Mutating a minibinder against a holo-[acyl-carrier-protein] synthase

A lysine, projecting from a helix near a group of acidic side chains, stood out at this site on the holo-[acyl-carrier-protein] synthase of Acidobacteriota. Much of the remaining surface was β-sheet. The binder, an 81-residue miniprotein, laid its first strand along the edge of that sheet and its second helix across the face. Every structure and binding effect described here was inferred by computation, not measured.

Target sequence: MIIGIGVDLEEVDRVREAIERHGRRFLERVFTEREIAFVEERANKFERYAVRFAAKEAAMKALGTGWSCGVSWLDCEIVNDADGRPHLELHGRADTIARQRGCTSRWVSLSHTHRGVVAQVVLEGDGRAGEGLA

Starting binder: SKMRIIVFVRVLGKDFKVTMEVDEDDDPKKVEMKIRRLLEELRRQLREKGIPEDFVEWAVSVVRAIVIRVVRRWKRRQRGH

Predicted complex (target, then binder):
Amino acid sequence: MIIGIGVDLEEVDRVREAIERHGRRFLERVFTEREIAFVEERANKFERYAVRFAAKEAAMKALGTGWSCGVSWLDCEIVNDADGRPHLELHGRADTIARQRGCTSRWVSLSHTHRGVVAQVVLEGDGRAGEGLA
Amino acid sequence: SKMRIIVFVRVLGKDFKVTMEVDEDDDPKKVEMKIRRLLEELRRQLREKGIPEDFVEWAVSVVRAIVIRVVRRWKRRQRGH
Repeated sequence: MIIGIGVDLEEVDRVREAIERHGRRFLERVFTEREIAFVEERANKFERYAVRFAAKEAAMKALGTGWSCGVSWLDCEIVNDADGRPHLELHGRADTIARQRGCTSRWVSLSHTHRGVVAQVVLEGDGRAGEGLA
Repeated sequence: SKMRIIVFVRVLGKDFKVTMEVDEDDDPKKVEMKIRRLLEELRRQLREKGIPEDFVEWAVSVVRAIVIRVVRRWKRRQRGH
């Protein structure tokens, strides 16, 4: 059962401009320390921040809540495994909402091209849990 | 059994939503038609809000791919229950 699908397409320059305008304050509001450390160790940092920003937006869309239900940017975290594959971790209020909606599986895809960055999030549950939205 | 698919799409800071419903018994041609209708609606919404054409087509291609994958995964699970 699909609980929700979120997709976010962003220009890297839009995210770069936000970072440049607001500096460290923006980074710490939006990204976890682990995400910042991961990105700062690698080339193309603005693309990497942009696609993680997009992933958080996509995750919130997939949850169907928006940012107004007490969910923080920091509740949605992109964590890379040893093979470099990204995984979506939900914490705090976002995790609570996902569990309440019957989420048993999360899937994230991150990519970038000359057009910009895209993030895709799918939240799945068993058929019974997703049904409970009524 | 049926599955309602809701896709929330954000493009260049603007929010969009498209939906479709897939029946377990829908054949591949019917599924393709439903996907095509969903994508046409997305294209219409994006253009109405002034999204640049290259981003319109990029968003459509991304949504098409993810919806196809989701439908295939769901149909396999229906057979395995």

Each candidate was built on the current lead, the best design up to that point, beginning with the starting binder.

Candidate 1 was F55N+V70L, both in the binder's second helix. Phe55 had grazed target Leu9, Glu11 and Arg115, while Val70 had rested against target Ile2, Ile5 and Val122. Introduced into the binder, the pair gave a predicted affinity that was severely compromised. No reliable complex emerged. Losing the aromatic ring or reshaping the aliphatic contact could each have been responsible.

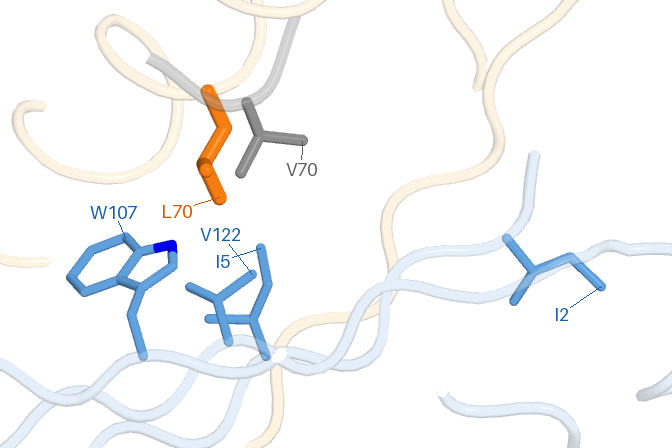
Binder mutation V70L, old side chain gray and new one orange, with target Ile2, Ile5, Trp107 and Val122 in blue. The close-ups each come from a single predicted structure, whose polar contacts are dashed; only those that persist from model to model count as bonds in the text.

Candidate 2, V7L+V9I, enlarged two valines in the binder's first strand. Binder Val7 had touched target Ile5, and binder Val9 target Val7. The mutant was classified as affinity-reducing in the prediction. Both contacts persisted, so they did not explain the loss, although the paired strands may have had little room for extra carbon.

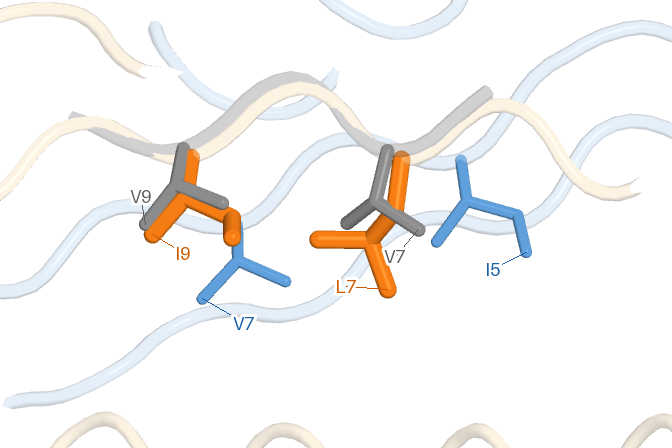
Binder mutations V7L+V9I with target Ile5 and Val7.

Candidate 3, I6F+V7W, put aromatic rings into the same strand. Binder Ile6 had only brushed target Ile5, which binder Val7 met more fully. Much weaker binding to the target was computed. The rings kept similar contacts with that isoleucine, but binder Trp58 lost target Arg115, suggesting that the added bulk had shifted the helix.

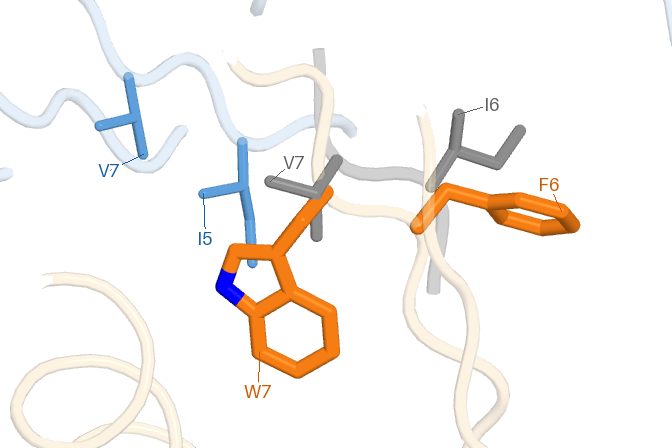
Binder mutations I6F+V7W with target Ile5 and Val7.

Candidate 4 was M3H+W58Y+I66E+R73W. Binder Met3, in the first strand, had touched target Ile2. Along the second helix, Trp58 had lain against target Leu9 and Arg115 through Val118, Ile66 against target Ile5, Gln120 and Val122, and Arg73 had formed a salt bridge with target Glu124. The computed verdict was strongly detrimental. The binder could not be placed with confidence. Putting a carboxylate on a largely nonpolar surface was one plausible cause among several.

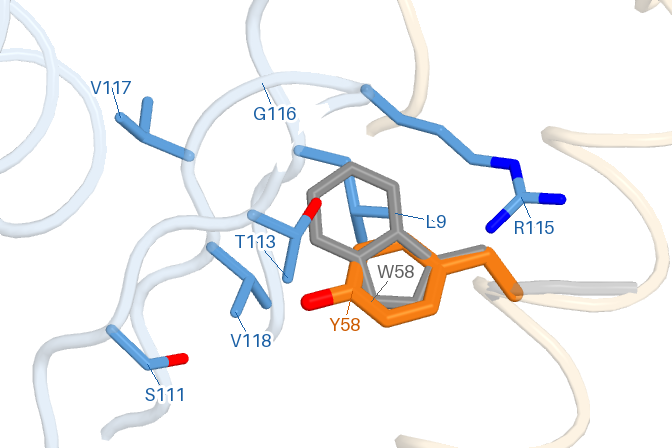
Binder mutation W58Y with target Leu9, Ser111, Thr113 and Arg115 through Val118.

Candidate 5, W58N+R77D, again replaced the tryptophan spanning target Leu9 and Arg115 through Val118. Binder Arg77, near the end of the same helix, had skimmed target Met1, Glu124 and Gly125. What these mutations produced, in the model, was far weaker binding. Asn58 made only faint contact with target Leu9 and Thr113, and Asp77 had no lasting partner. The small amide probably could not cover the indole's patch, and the new acid may also have been repelled by target Glu124.

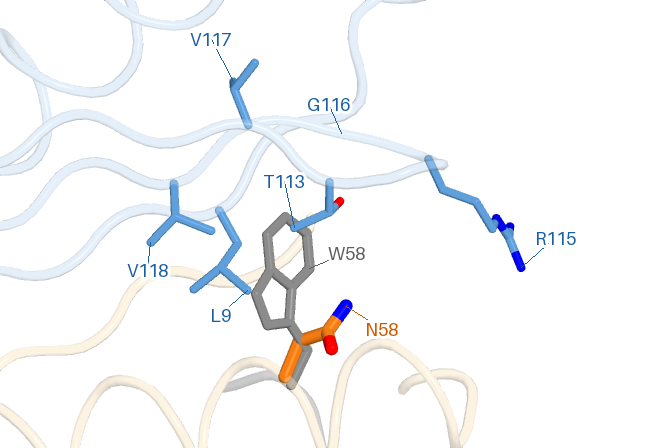
Binder mutation W58N with target Leu9, Thr113 and Arg115 through Val118.

Candidate 6 was V11M+D15Y+A59Y+R73G. Binder Val11, in the first strand, had grazed target Leu9, and helical Ala59 had sat against it. Binder Asp15, in the second strand, and Arg73 had formed salt bridges with target Lys61 and Glu124, respectively. Carrying these mutations, the design was predicted to be a much weaker binder than the current lead. Its position became uncertain. Removing both ion pairs while enlarging an interface alanine left no single explanation.

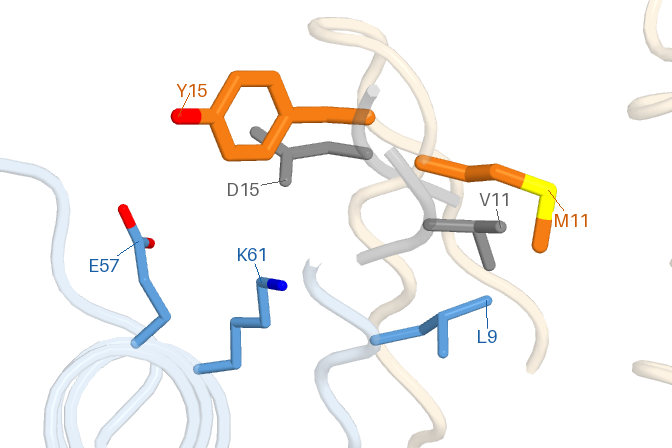
Binder mutations D15Y+V11M with target Leu9, Glu57 and Lys61.

Candidate 7, R69M, changed a residue of the binder's second helix that had made no consistent contact with the target. The mutation gave a predicted affinity that was essentially conserved. Met69 just reached target Val122, apparently too marginal a contact to matter, and the starting binder remained the current lead.

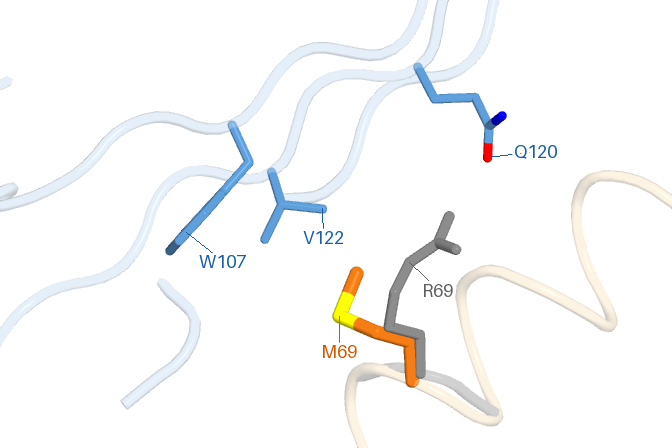
Binder mutation R69M with target Trp107, Gln120 and Val122.

Candidate 8 was R10N+I66L. Binder Arg10, in the first strand, had made backbone hydrogen bonds to target Val7 and Leu9 and salt bridges to target Asp8, Glu10 and Glu57, though close to the like charge of target Lys61. Binder Ile66 had touched target Ile5, Gln120 and Val122. The prediction classed the mutant as affinity-reducing. Asn10 kept the backbone bonds and touched target Asp8 and Lys61, but the salt bridges were gone, and Leu66 retained only target Ile5. Lost charge pairing seemed a likely cost, although the mutations were not separated.

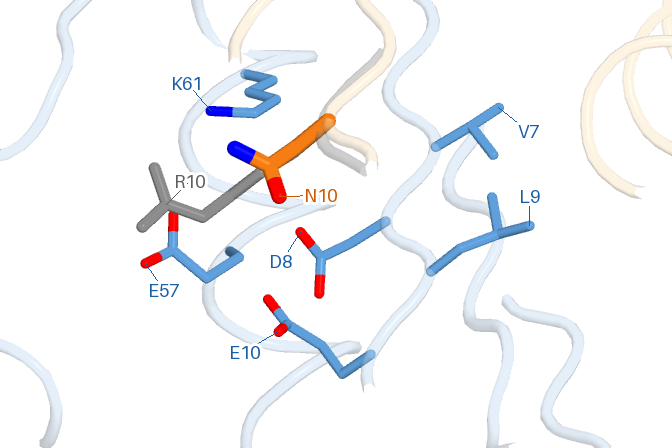
Binder mutation R10N with target Val7, Asp8, Leu9, Glu10, Glu57 and Lys61.

Candidate 9, D15Y+A59W, replaced the binder aspartate paired with target Lys61 and the binder alanine touching target Leu9. Binding was computed to be far weaker. As in candidate 6, no dependable arrangement was found. An aromatic ring may not have fitted in the alanine's space, but both candidates also carried D15Y.

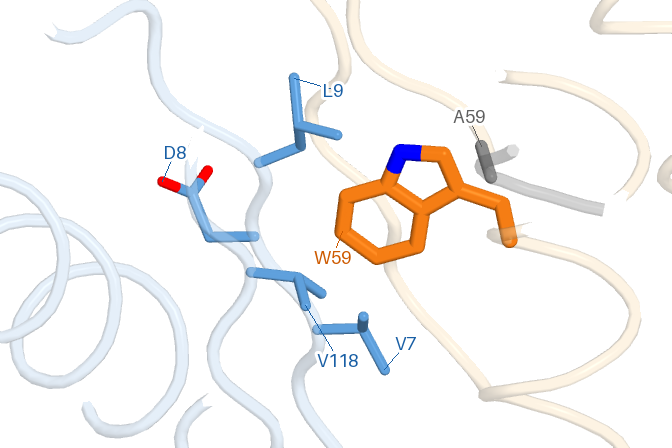
Binder mutation A59W with target Val7, Asp8, Leu9 and Val118.

Candidate 10, V63P, altered the middle of the binder's second helix, where the valine had lightly touched target Val7. The modelled verdict was detrimental. Pro63 held no regular contact, and the strand pairing changed: binder Arg4 gained backbone bonds to target Met1 and Ile3, while binder Leu12 lost its bond to target Leu9. Binder Val9 and Arg10 also lost contact with target Val7 and Glu57, respectively. Proline lacks the amide hydrogen that a helix uses, so a distortion may have spread to the strand.

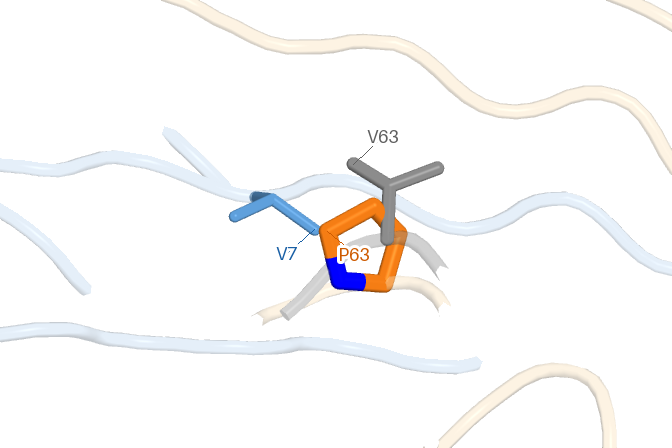
Binder mutation V63P with target Val7.

Candidate 11 was V7Y, at the binder strand position that met target Ile5. What it produced was much weaker predicted binding. No credible complex was obtained. This lone mutation, together with the earlier leucine and tryptophan variants, suggested a confined position suited to a small β-branched side chain.

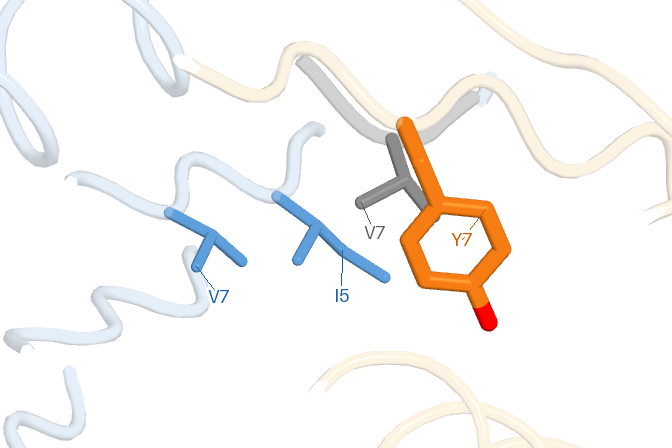
Binder mutation V7Y with target Ile5 and Val7.

Candidate 12, A59Y+V70L+R73E+R77N, lay entirely in the binder's second helix. Ala59 had touched target Leu9, and Val70 target Ile2, Ile5 and Val122. Arg73 had paired with target Glu124, which Arg77 had grazed. With these mutations, the design was expected to bind far more weakly than the current lead. The binding mode was unresolved. Crowding at position 59 and an acid facing target Glu124 were both reasonable suspects.

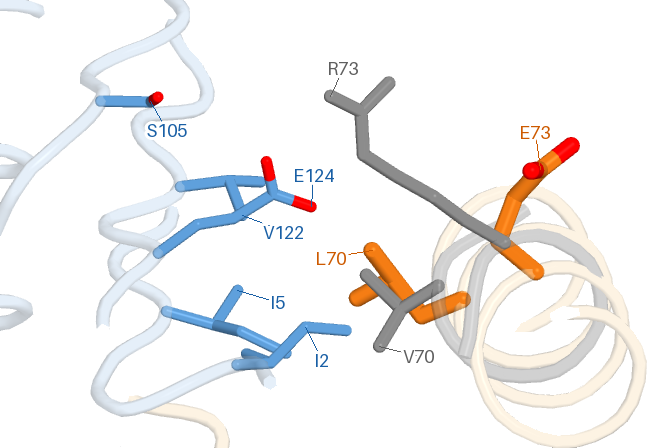
Binder mutations V70L+R73E with target Ile2, Ile5, Ser105, Val122 and Glu124.

Candidate 13 was F8A+I66L. Binder Phe8, in the first strand, had made backbone hydrogen bonds to target Ile5 and Val7 and leaned on target Lys61. Binder Ile66 had met target Ile5, Gln120 and Val122. Introduced together, the mutations improved the predicted affinity, and this became the current lead. Ala8 kept all the phenylalanine's partners, while Leu66 again touched only target Ile5, so the contacts did not account for the gain. Less crowding beside the lysine was one possibility. The presence of I66L here also made R10N the likelier problem in candidate 8.

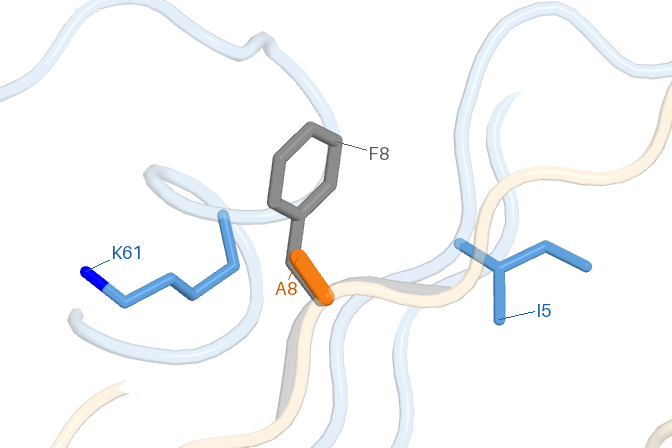
Binder mutation F8A with target Ile5 and Lys61.

Candidate 14 was W58K+R73Y. In the current lead, Trp58 had covered target Leu9, Thr113 and Arg115 through Val118, and Arg73 had retained its salt bridge to target Glu124. The mutant was classified as strongly affinity-reducing in the model. Lys58 reached only target Leu9 and Thr113, and Tyr73 offered the glutamate a neutral hydrogen bond. A flexible cation was probably a poor substitute for a broad ring beside target Arg115, though the lost ion pair may have contributed.

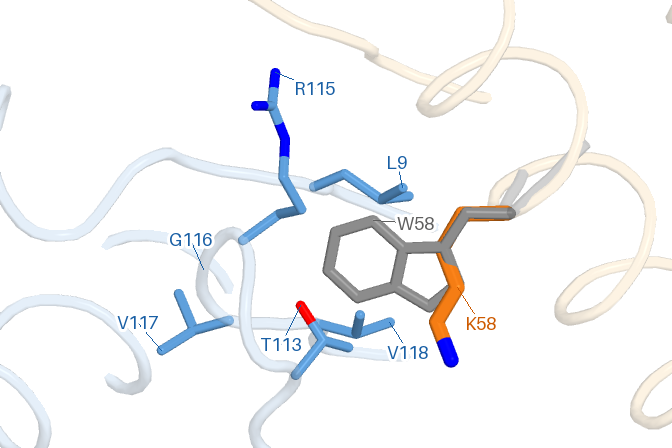
Binder mutation W58K with target Leu9, Thr113 and Arg115 through Val118.

Candidate 15, F55W, enlarged a ring early in the binder's second helix, which by then rested against target Glu11 and Arg115. Tighter binding was computed, and the mutation was carried into the current lead. Trp55 kept those partners and added target Leu9 and Glu10. As the only change, it earned the credit, probably because the larger indole covered more of the leucine and of the neighboring charged residues' nonpolar stems.

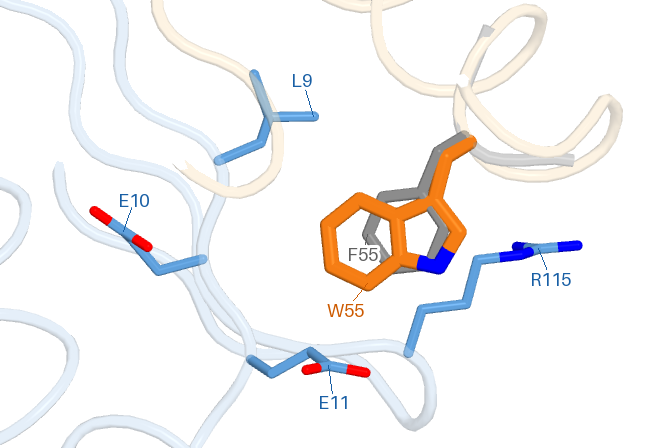
Binder mutation F55W with target Leu9, Glu10, Glu11 and Arg115.

Candidate 16 was I6V+V7L+W55Y+V62L. In the binder's strand, Ile6 had brushed target Ile5 and Val7 had rested on it. In the helix, Trp55 had spanned target Leu9 through Glu11 and Arg115, and Val62 had met target Val118 and Gln120. The predicted verdict was heavily detrimental. The mutated strand positions kept their contacts, but Tyr55 was left with a hydrogen bond to target Glu11, and Leu62 traded target Gln120 for Leu9. Binder Leu66 gained target Gln120, while binder Leu12 lost its backbone bond to target Leu9, Ala59 lost that leucine too, and Trp58 lost target Val117. The smaller ring and bulkier leucines may together have unseated the helix.

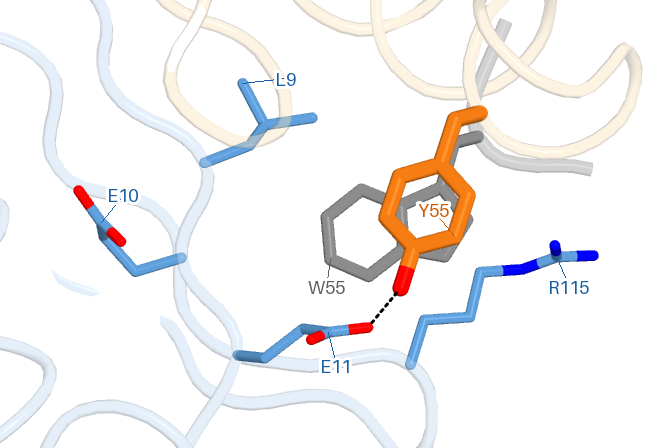
Binder mutation W55Y with target Leu9, Glu10, Glu11 and Arg115.

Candidate 17 was I6V+D15N+E41D+V70I. Binder Ile6 had grazed target Ile5, Asp15 had paired with target Lys61, and Val70 had touched target Ile2 and Ile5. Glu41, in the binder's first helix, had no regular target partner. What the set produced was tighter predicted binding, and it became the current lead. Asn15 hydrogen-bonded to target Lys61, Ile70 kept only target Ile5, and Val6 and Asp41 behaved like their predecessors. Binder Met3 lost target Ile2. Binder Arg10 no longer had a close like-charge approach to target Lys61, which might have helped, but the contacts gave no clear explanation and no mutation could be singled out.

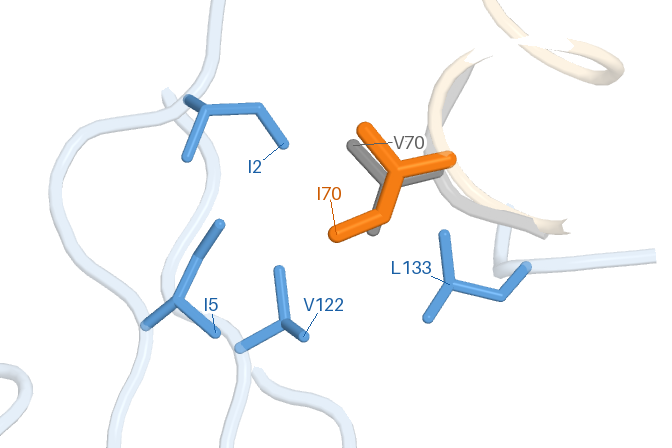
Binder mutation V70I with target Ile2, Ile5, Val122 and Leu133.

Candidate 18 was A8R+R10Y+R69T+R77K. Binder Ala8 had paired with the target strand beside target Lys61, and Arg10 had bridged target Asp8, Glu10 and Glu57. Binder Arg69 had skimmed target Trp107, and Arg77 by then formed a salt bridge with target Glu124. So mutated, the design was predicted to bind much more weakly than the current lead. The backbone bonds survived, but Tyr10 made no salt bridges, Arg8 lay against target Lys61, Thr69 lost contact and Lys77 scarcely reached target Glu124. Lost ion pairs and a cation next to the lysine probably combined.

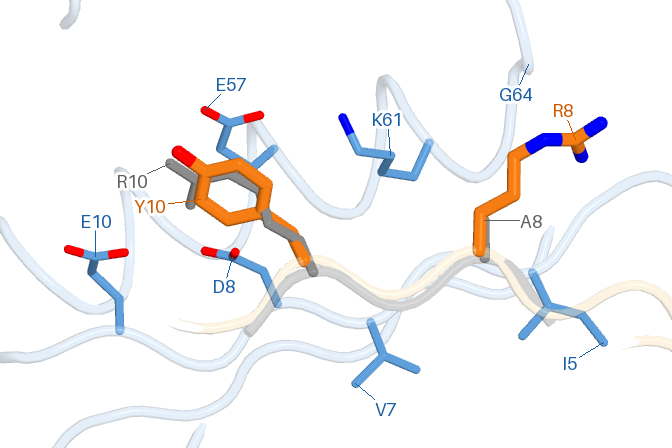
Binder mutations R10Y+A8R with target Ile5, Val7, Asp8, Glu10, Glu57, Lys61 and Gly64.

The best design overall was candidate 17, carrying I6V+F8A+D15N+E41D+F55W+I66L+V70I. Its predicted binding was far better than the starting binder's, and its interface was modelled with confidence.

Final binder: SKMRIVVAVRVLGKNFKVTMEVDEDDDPKKVEMKIRRLLEDLRRQLREKGIPEDWVEWAVSVVRALVIRIVRRWKRRQRGH

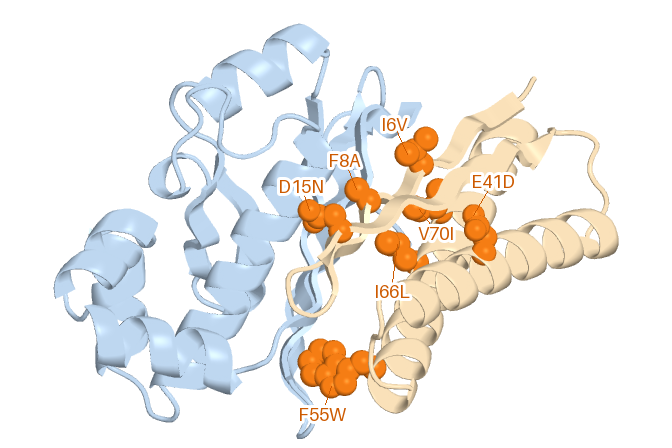
The final complex, with the target pale blue, the binder pale orange and side chains that differ from the start as orange spheres.

The predictions favored a binder strand hydrogen-bonded to the backbone of target Ile5, Val7 and Leu9 through binder positions 8, 10 and 12, with compact valines at 7 and 9. Arginine suited position 10, facing target Asp8, Glu10 and Glu57. Beside target Lys61, alanine at 8 and a neutral hydrogen-bonding asparagine at 15 were sufficient.

On the binder's helix, they favored tryptophans at 55 and 58 over target Leu9 and the region around target Arg115, which also formed a salt bridge with binder Asp54. Small Ala59 and Val62 lay against the sheet, aliphatic residues at 66 and 70 covered target Ile5, and arginines at 73 and 77 paired with target Glu124. Position 69 tolerated methionine.

The clearest things to avoid, each tested alone, were tyrosine at binder position 7 and proline at 63. Candidates with combined mutations also argued, less directly, against large rings at 59, smaller side chains at 55 or 58, and removing the positive charges that faced the target's acidic residues.